The target was a DUF5678 domain-containing protein from unclassified Candidatus Altiarchaeales, possibly just one domain of the full chain. Its binding site consisted of a β-strand and the helices and loops around it.

Target sequence: MTEEFLYFKRHLSELEKRYGGEVIAISDKKVIAHGKDMNKVYEDARTIVGNKHIFVTEIPKEKELLIL

Starting minibinder, 90 residues: MSEELKKLIEKAKSTKSKRKKIALLGEFFNLLAGPEVEIGFGEALKPNSKDPKKALKRVKRIYKNAKNIIKLSPEHQKEFDEFLKIVEEN

A model of the two together, with the target as the first chain:
Amino acid sequence: MTEEFLYFKRHLSELEKRYGGEVIAISDKKVIAHGKDMNKVYEDARTIVGNKHIFVTEIPKEKELLIL
Amino acid sequence: MSEELKKLIEKAKSTKSKRKKIALLGEFFNLLAGPEVEIGFGEALKPNSKDPKKALKRVKRIYKNAKNIIKLSPEHQKEFDEFLKIVEEN
């Protein structure tokens, strides 16, 4: 279980509220990029952090989390 | 094929829960992807999805997007596609 995944789990409620309906990329214990398109978010994140580990995930809207 | 991947295949075949089988797809993909990136497939969100069909559709959509980020070898892509068929058919 990576540090990026642990950060995601630890902050899940805040991330759901802030980034619902978007994709986020996490590295260095923070959200480094976000947006609607996973490929763009990853490319932006890779540009920022170089070869560091990146965790990329969709954040469903709050309503969708209850259904999923 | 690595020992870890073989264990996931056997786990998928022996697991009765369709939802748990589907969750193994993300783990399988991220083992193939290597250490620089990890893709969230929704398995880590609270177990609030009750519909395996929606869960599978989400995983497949995420897989299509992830292929643009992670260049799996032809062999790894074949292995994932075979694992996906196992999950879909059981």
């Amino acid at each position: 279980m990576t540090e990026e995944f642990l950060y995601f789990k630890r902050h899940l409620s805040e991330l759901e509220k802030r980034y619902g309906g978007e994709v986020i990329a996490i590295s260095d214990k923070k959200v480094i990029a976000h947006g609607k398109d996973m490929n763009k978010v990853y490319e932006d994140a890779r540009t920022i952090v170089g070869n560091k580990h990146i965790f990329v995930t969709e954040i469903p809207k709050e309503k969708e989390l209850l259904i999923l | 094929m690595s020992e870890e991947l073989k264990k996931l295949i056997e786990k998928a075949k022996s697991t009765k829960s369709k939802r748990k089988k589907i969750a193994l797809l993300g783990e399988f993909f991220n083992l193939l992807a290597g250490p620089e990136v990890e893709i969230g497939f929704g398995e880590a969100l609270k177990p609030n999805s009750k519909d395996p069909k929606k869960a599978l559709k989400r995983v497949k959509r995420i897989y299509k997007n992830a292929k643009n980020i992670i260049k799996l070898s032809p062999e790894h892509q074949k292995e994932f596609d075979e694992f996906l068929k196992i999950v879909e058919e059981n």

No binding was measured here, and every structure and outcome is a prediction.

In the starting model, binder Glu36, Glu38 and Gly40 paired with the target strand through backbone hydrogen bonds to Ile54 and Val56. Binder Val37 and Ile69 rested against target Tyr42, while Arg58 and Arg61, in the binder's third helix, formed salt bridges with target Glu58.

## Variant 1: E36Y and I62A

Together, E36Y and I62A ranked worse than the starting design. In the loop before the binder's strand, Tyr36 kept the glutamate's backbone bonds to target Arg46 and Ile54 and added packing against Asn51. In the third helix, Ala62 lost the isoleucine's contact with target Glu58. That lost packing may have been the cost, but neither swap was tested alone.

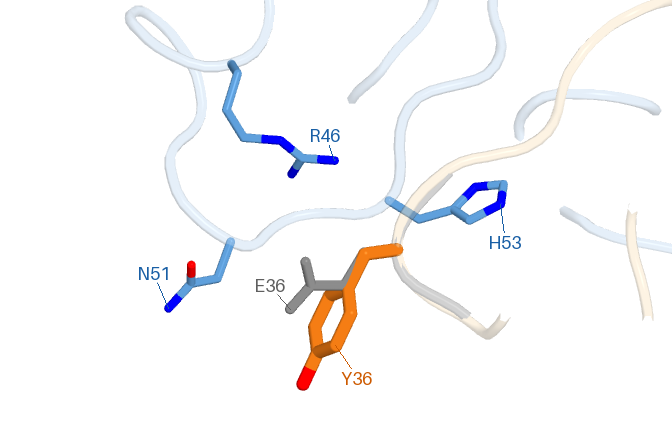
E36Y beside target Arg46, Asn51 and His53, with the old side chain gray, the new one orange and target residues blue. Dashes in these pictures mark polar contacts in a single prediction; the text follows the consensus of the predictions, so the two can differ.

## Variant 2: E43P and N65K

The pair E43P and N65K was predicted to improve binding. Binder loop residue Glu43 had lacked a steady partner, whereas proline packed against target Pro60. In the third helix, Asn65 had only grazed target Met38 and Asn39, and the longer, positive lysine formed a salt bridge with Glu58. Either gain could have mattered, and both swaps entered the working design.

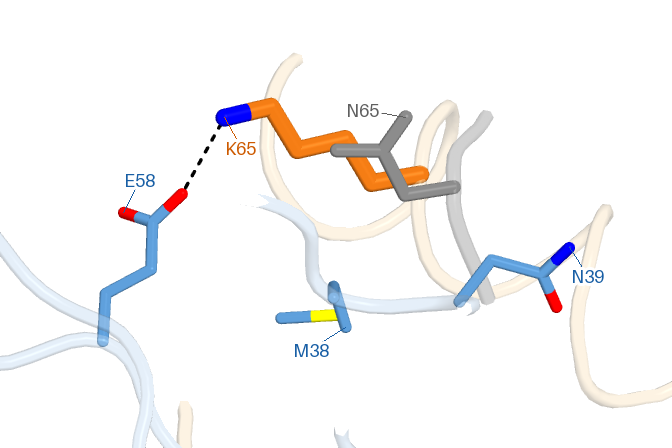
N65K with target Met38, Asn39 and Glu58.

## Variant 3: K46P and R61H

Combining K46P with R61H left the ranking about level, so neither was kept. Binder loop position 46 lost its contact with target Leu65, and His61 offered target Glu58 a hydrogen bond in place of a salt bridge. Binder Pro43 meanwhile picked up target Phe5. These changes may have been minor or may have offset one another.

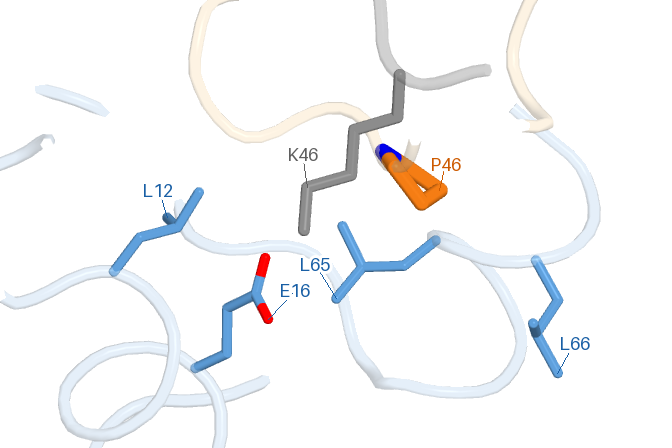
K46P with target Leu12, Glu16, Leu65 and Leu66.

## Variant 4: E36D

E36D scored about even with the working design and was not adopted. The shorter acid preserved both bonds to target Arg46 and Ile54, as one might expect of contacts made through the binder's main chain.

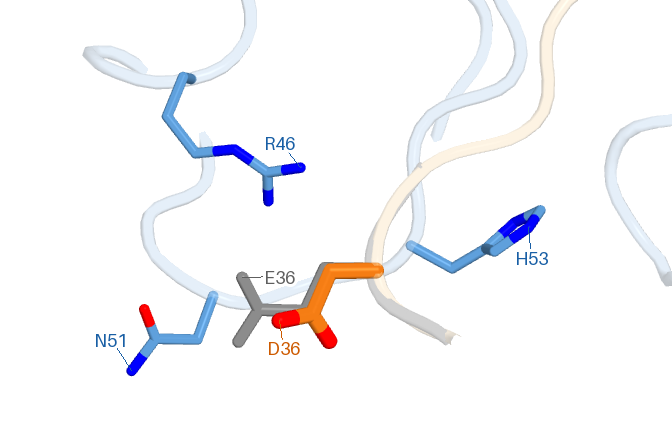
E36D near target Arg46, Asn51 and His53.

## Variant 5: I69V

The single swap I69V was predicted to boost binding and joined the working design. From the binder's third helix, valine lay against target Met38, Asn39 and Tyr42, just as isoleucine had. One carbon smaller but still branched and hydrophobic, it may have fitted more comfortably, though the contacts alone did not explain the gain.

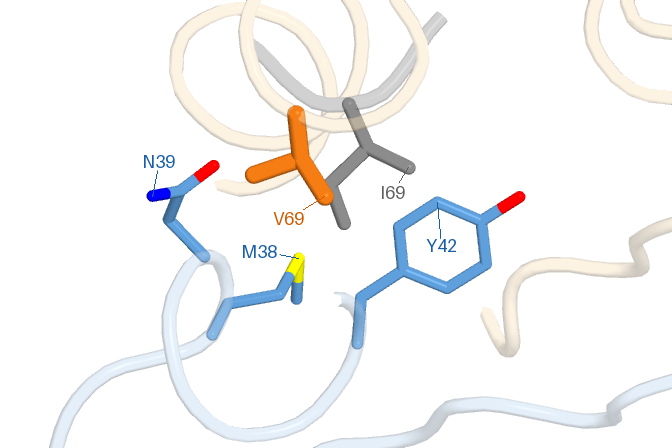
I69V against target Met38, Asn39 and Tyr42.

## Variant 6: P35F and G40T

With P35F and G40T, in the loops flanking the binder's strand, the variant scored far below the working design. Phe35 lost the proline's faint contact with target His53, and the binder shifted. Gly40 had bonded only to target Val56, while Thr40 also engaged His53, Ile54 and Phe55.

Binder Glu38 took over target Arg46 from Glu36, which also let go of Ile54. Binder Ile39 replaced Val37 on target Tyr42 and also packed against Val56. The strand appeared to have slipped by two residues into a poorer register, though which swap drove this was unclear.

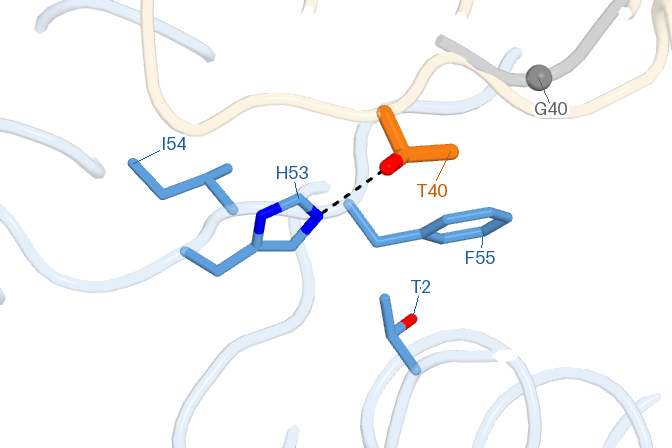
G40T with target Thr2, His53, Ile54 and Phe55, the old binder overlaid on the new pose.

## Variant 7: Y63R

Y63R was predicted to impair binding severely. Neither residue at this third-helix position made steady contact with the target, and new packing between binder Glu38 and target His53 hardly explained the drop. Perhaps the aromatic ring supported the binder's own fold in a way that charged arginine could not.

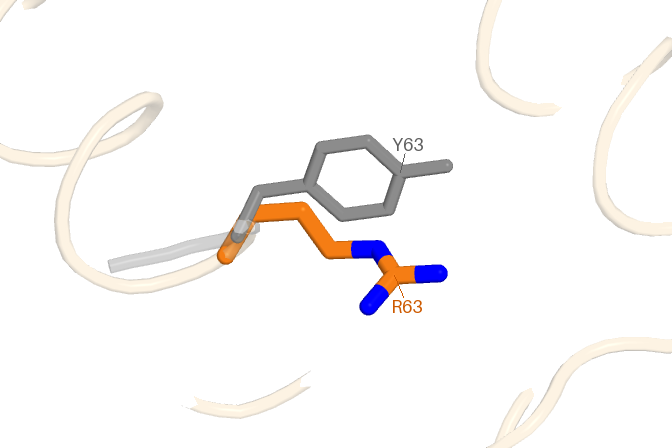
Y63R, with no target residue near enough to draw.

## Variant 8: I39K

I39K ranked far worse than the working design. Ile39, in the binder's strand, had only brushed target Phe55 and Val56, yet with lysine the binder could not be placed reliably. The isoleucine may have held the strand in position through hydrophobic packing that a charge would disrupt.

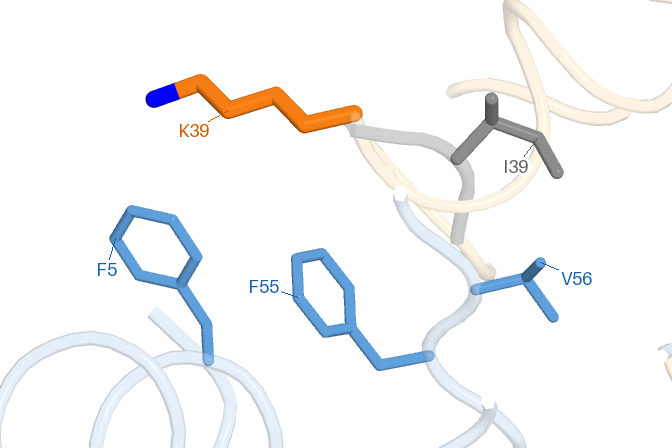
I39K near target Phe5, Phe55 and Val56.

## Variant 9: K46S

Predicted binding was essentially unchanged by K46S, which was left out. In the current working design, binder Lys46 leaned on target Pro60. The short serine gave up that loop contact, suggesting it contributed little.

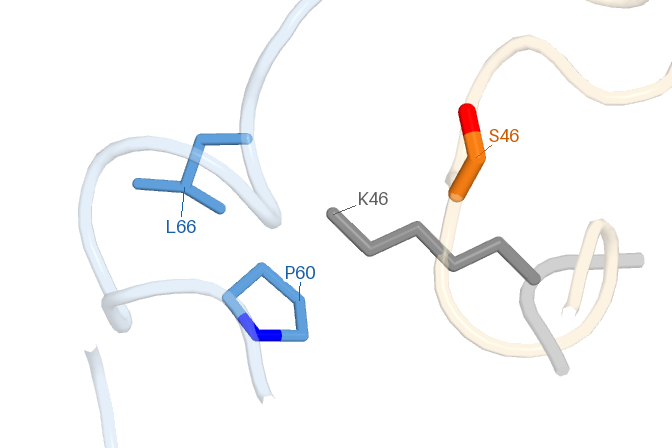
K46S with target Pro60 and Leu66.

## Variant 10: V37E and E38N

The adjacent strand swaps V37E and E38N were predicted to diminish binding sharply. Binder Val37 had packed against target Tyr42, while Glu38 had bonded to Thr2, Ile54 and Val56 and lain against Phe55. The variant had no dependable binding arrangement. A charge against the tyrosine ring and a shorter side chain at 38 were both plausible causes.

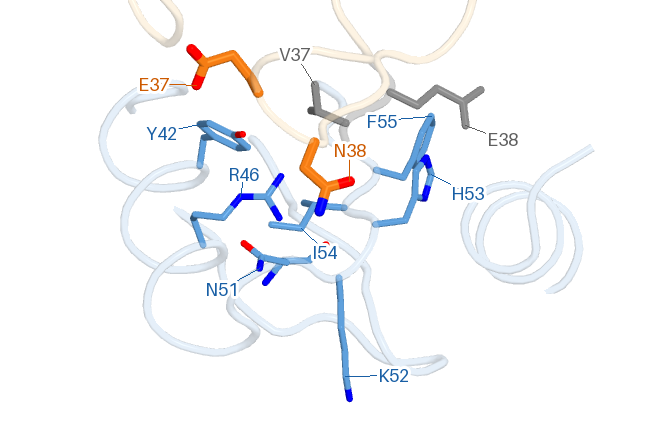
V37E and E38N overlaid on the earlier pose, with target residues including Tyr42, Arg46, Ile54 and Phe55.

## Variant 11: E36D

Tried again, now with Val69 present, E36D ranked alongside the working design and was not retained. Aspartate made the same backbone bonds as glutamate to target Arg46 and Ile54.

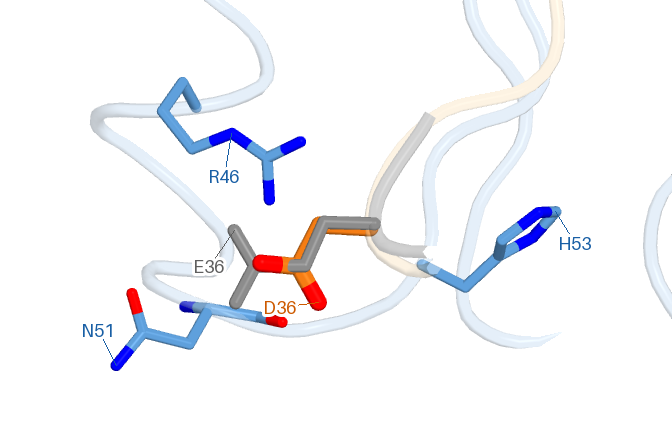
E36D beside target Arg46, Asn51 and His53.

## Variant 12: E38P and A66F

The variant carrying E38P and A66F scored far below the working design. Its placement on the target was too uncertain to assign contacts. Proline lacks an amide hydrogen, so it probably disrupted the pairing of binder position 38 with target Ile54 and Val56. In the third helix, Ala66 had just skimmed target Met38, and bulky phenylalanine could also have crowded the interface.

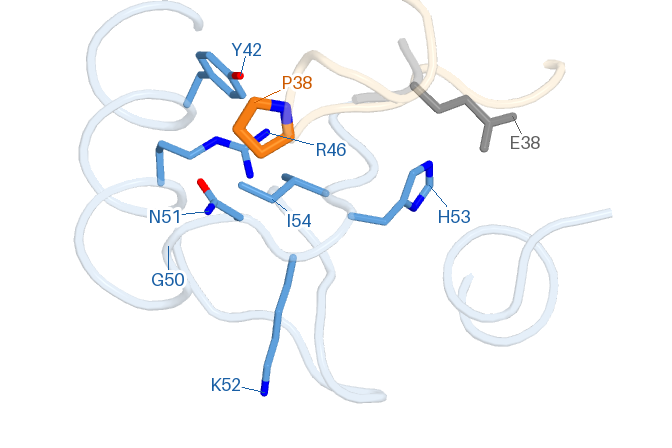
E38P overlaid on the earlier pose, with target residues including Tyr42, Arg46, His53 and Ile54.

## Variant 13: R61K

R61K made no appreciable difference to the ranking, and arginine stayed. Although still positive, binder Lys61 lost the salt bridge to target Glu58. Binder Lys65 may have been partner enough for that acid.

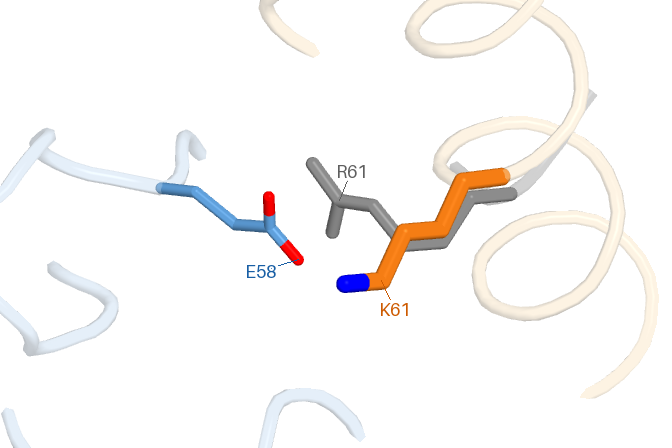
R61K with target Glu58.

## Variant 14: A23L

A23L scored on a par with the working design and was set aside. Neither alanine nor the larger leucine, in the binder's second helix, held a contact with the target.

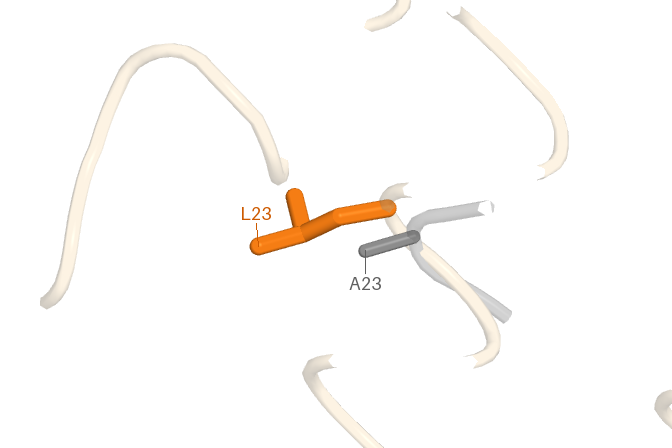
A23L, with no target residue within drawing distance.

## Variant 15: E89K

The charge reversal E89K was neutral for predicted binding and was not carried forward. This position in the binder's fourth helix had no lasting target contact with either charge.

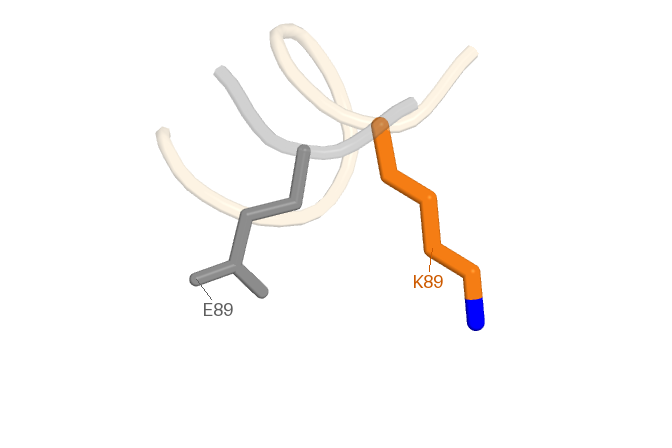
E89K, with no target residue close enough to show.

## Variant 16: E36D and G42A

Pairing E36D with G42A gave much the same ranking, leaving the working design unchanged. Binder Asp36 retained the backbone bonds to target Arg46 and Ile54, and binder loop position 42 had no steady target partner before or after gaining a methyl group.

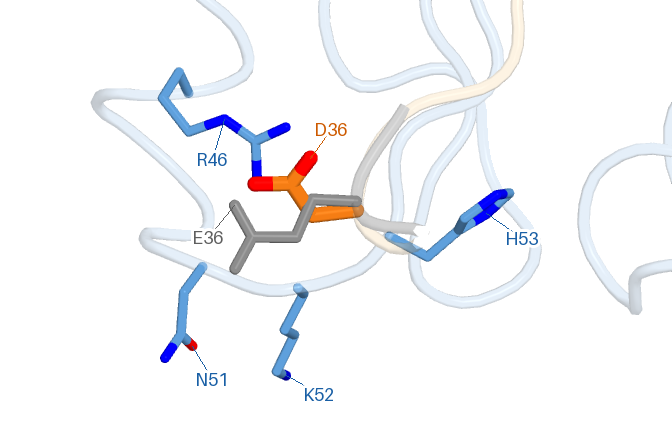
E36D with target Arg46, Asn51, Lys52 and His53.

## The final design and the target's preferences

The best design carried E43P, N65K and I69V. It ranked far better than the start, and its interface was predicted with confidence.

Final sequence: MSEELKKLIEKAKSTKSKRKKIALLGEFFNLLAGPEVEIGFGPALKPNSKDPKKALKRVKRIYKKAKNVIKLSPEHQKEFDEFLKIVEEN

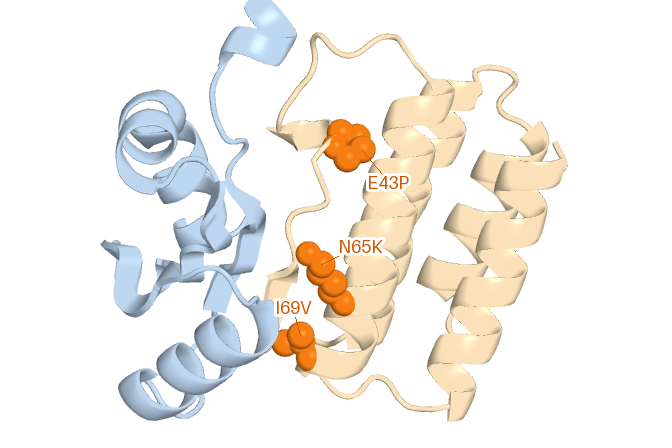
The final complex, with the target pale blue, the binder pale orange and side chains that differ from the start as orange spheres.

The predictions favored a binder whose residues 36 to 40 paired, in the original register, with the backbone of target Ile54 and Val56. Binder position 36 accepted either acid. The preferred stretch continued with hydrophobic Val37 against target Tyr42, Glu38 reaching target Thr2 and Phe55, hydrophobic Ile39 and small Gly40.

In the binder's third helix, they favored compact valine over isoleucine at 69, facing target Met38, Asn39 and Tyr42. Positive Lys65 beside target Glu58 and loop residue Pro43 were favored as a pair, although the proline's contact did not persist in the final model. Binder positions 23, 42, 46, 61 and 89 tolerated the swaps tried.

The predictions argued against lysine at binder position 39 and arginine at 63, although the original residues had little or no direct contact with the target. From paired swaps only, they also cautioned against charge at 37, proline or asparagine at 38, added bulk at 35, 36, 40 or 66, and trimming Ile62.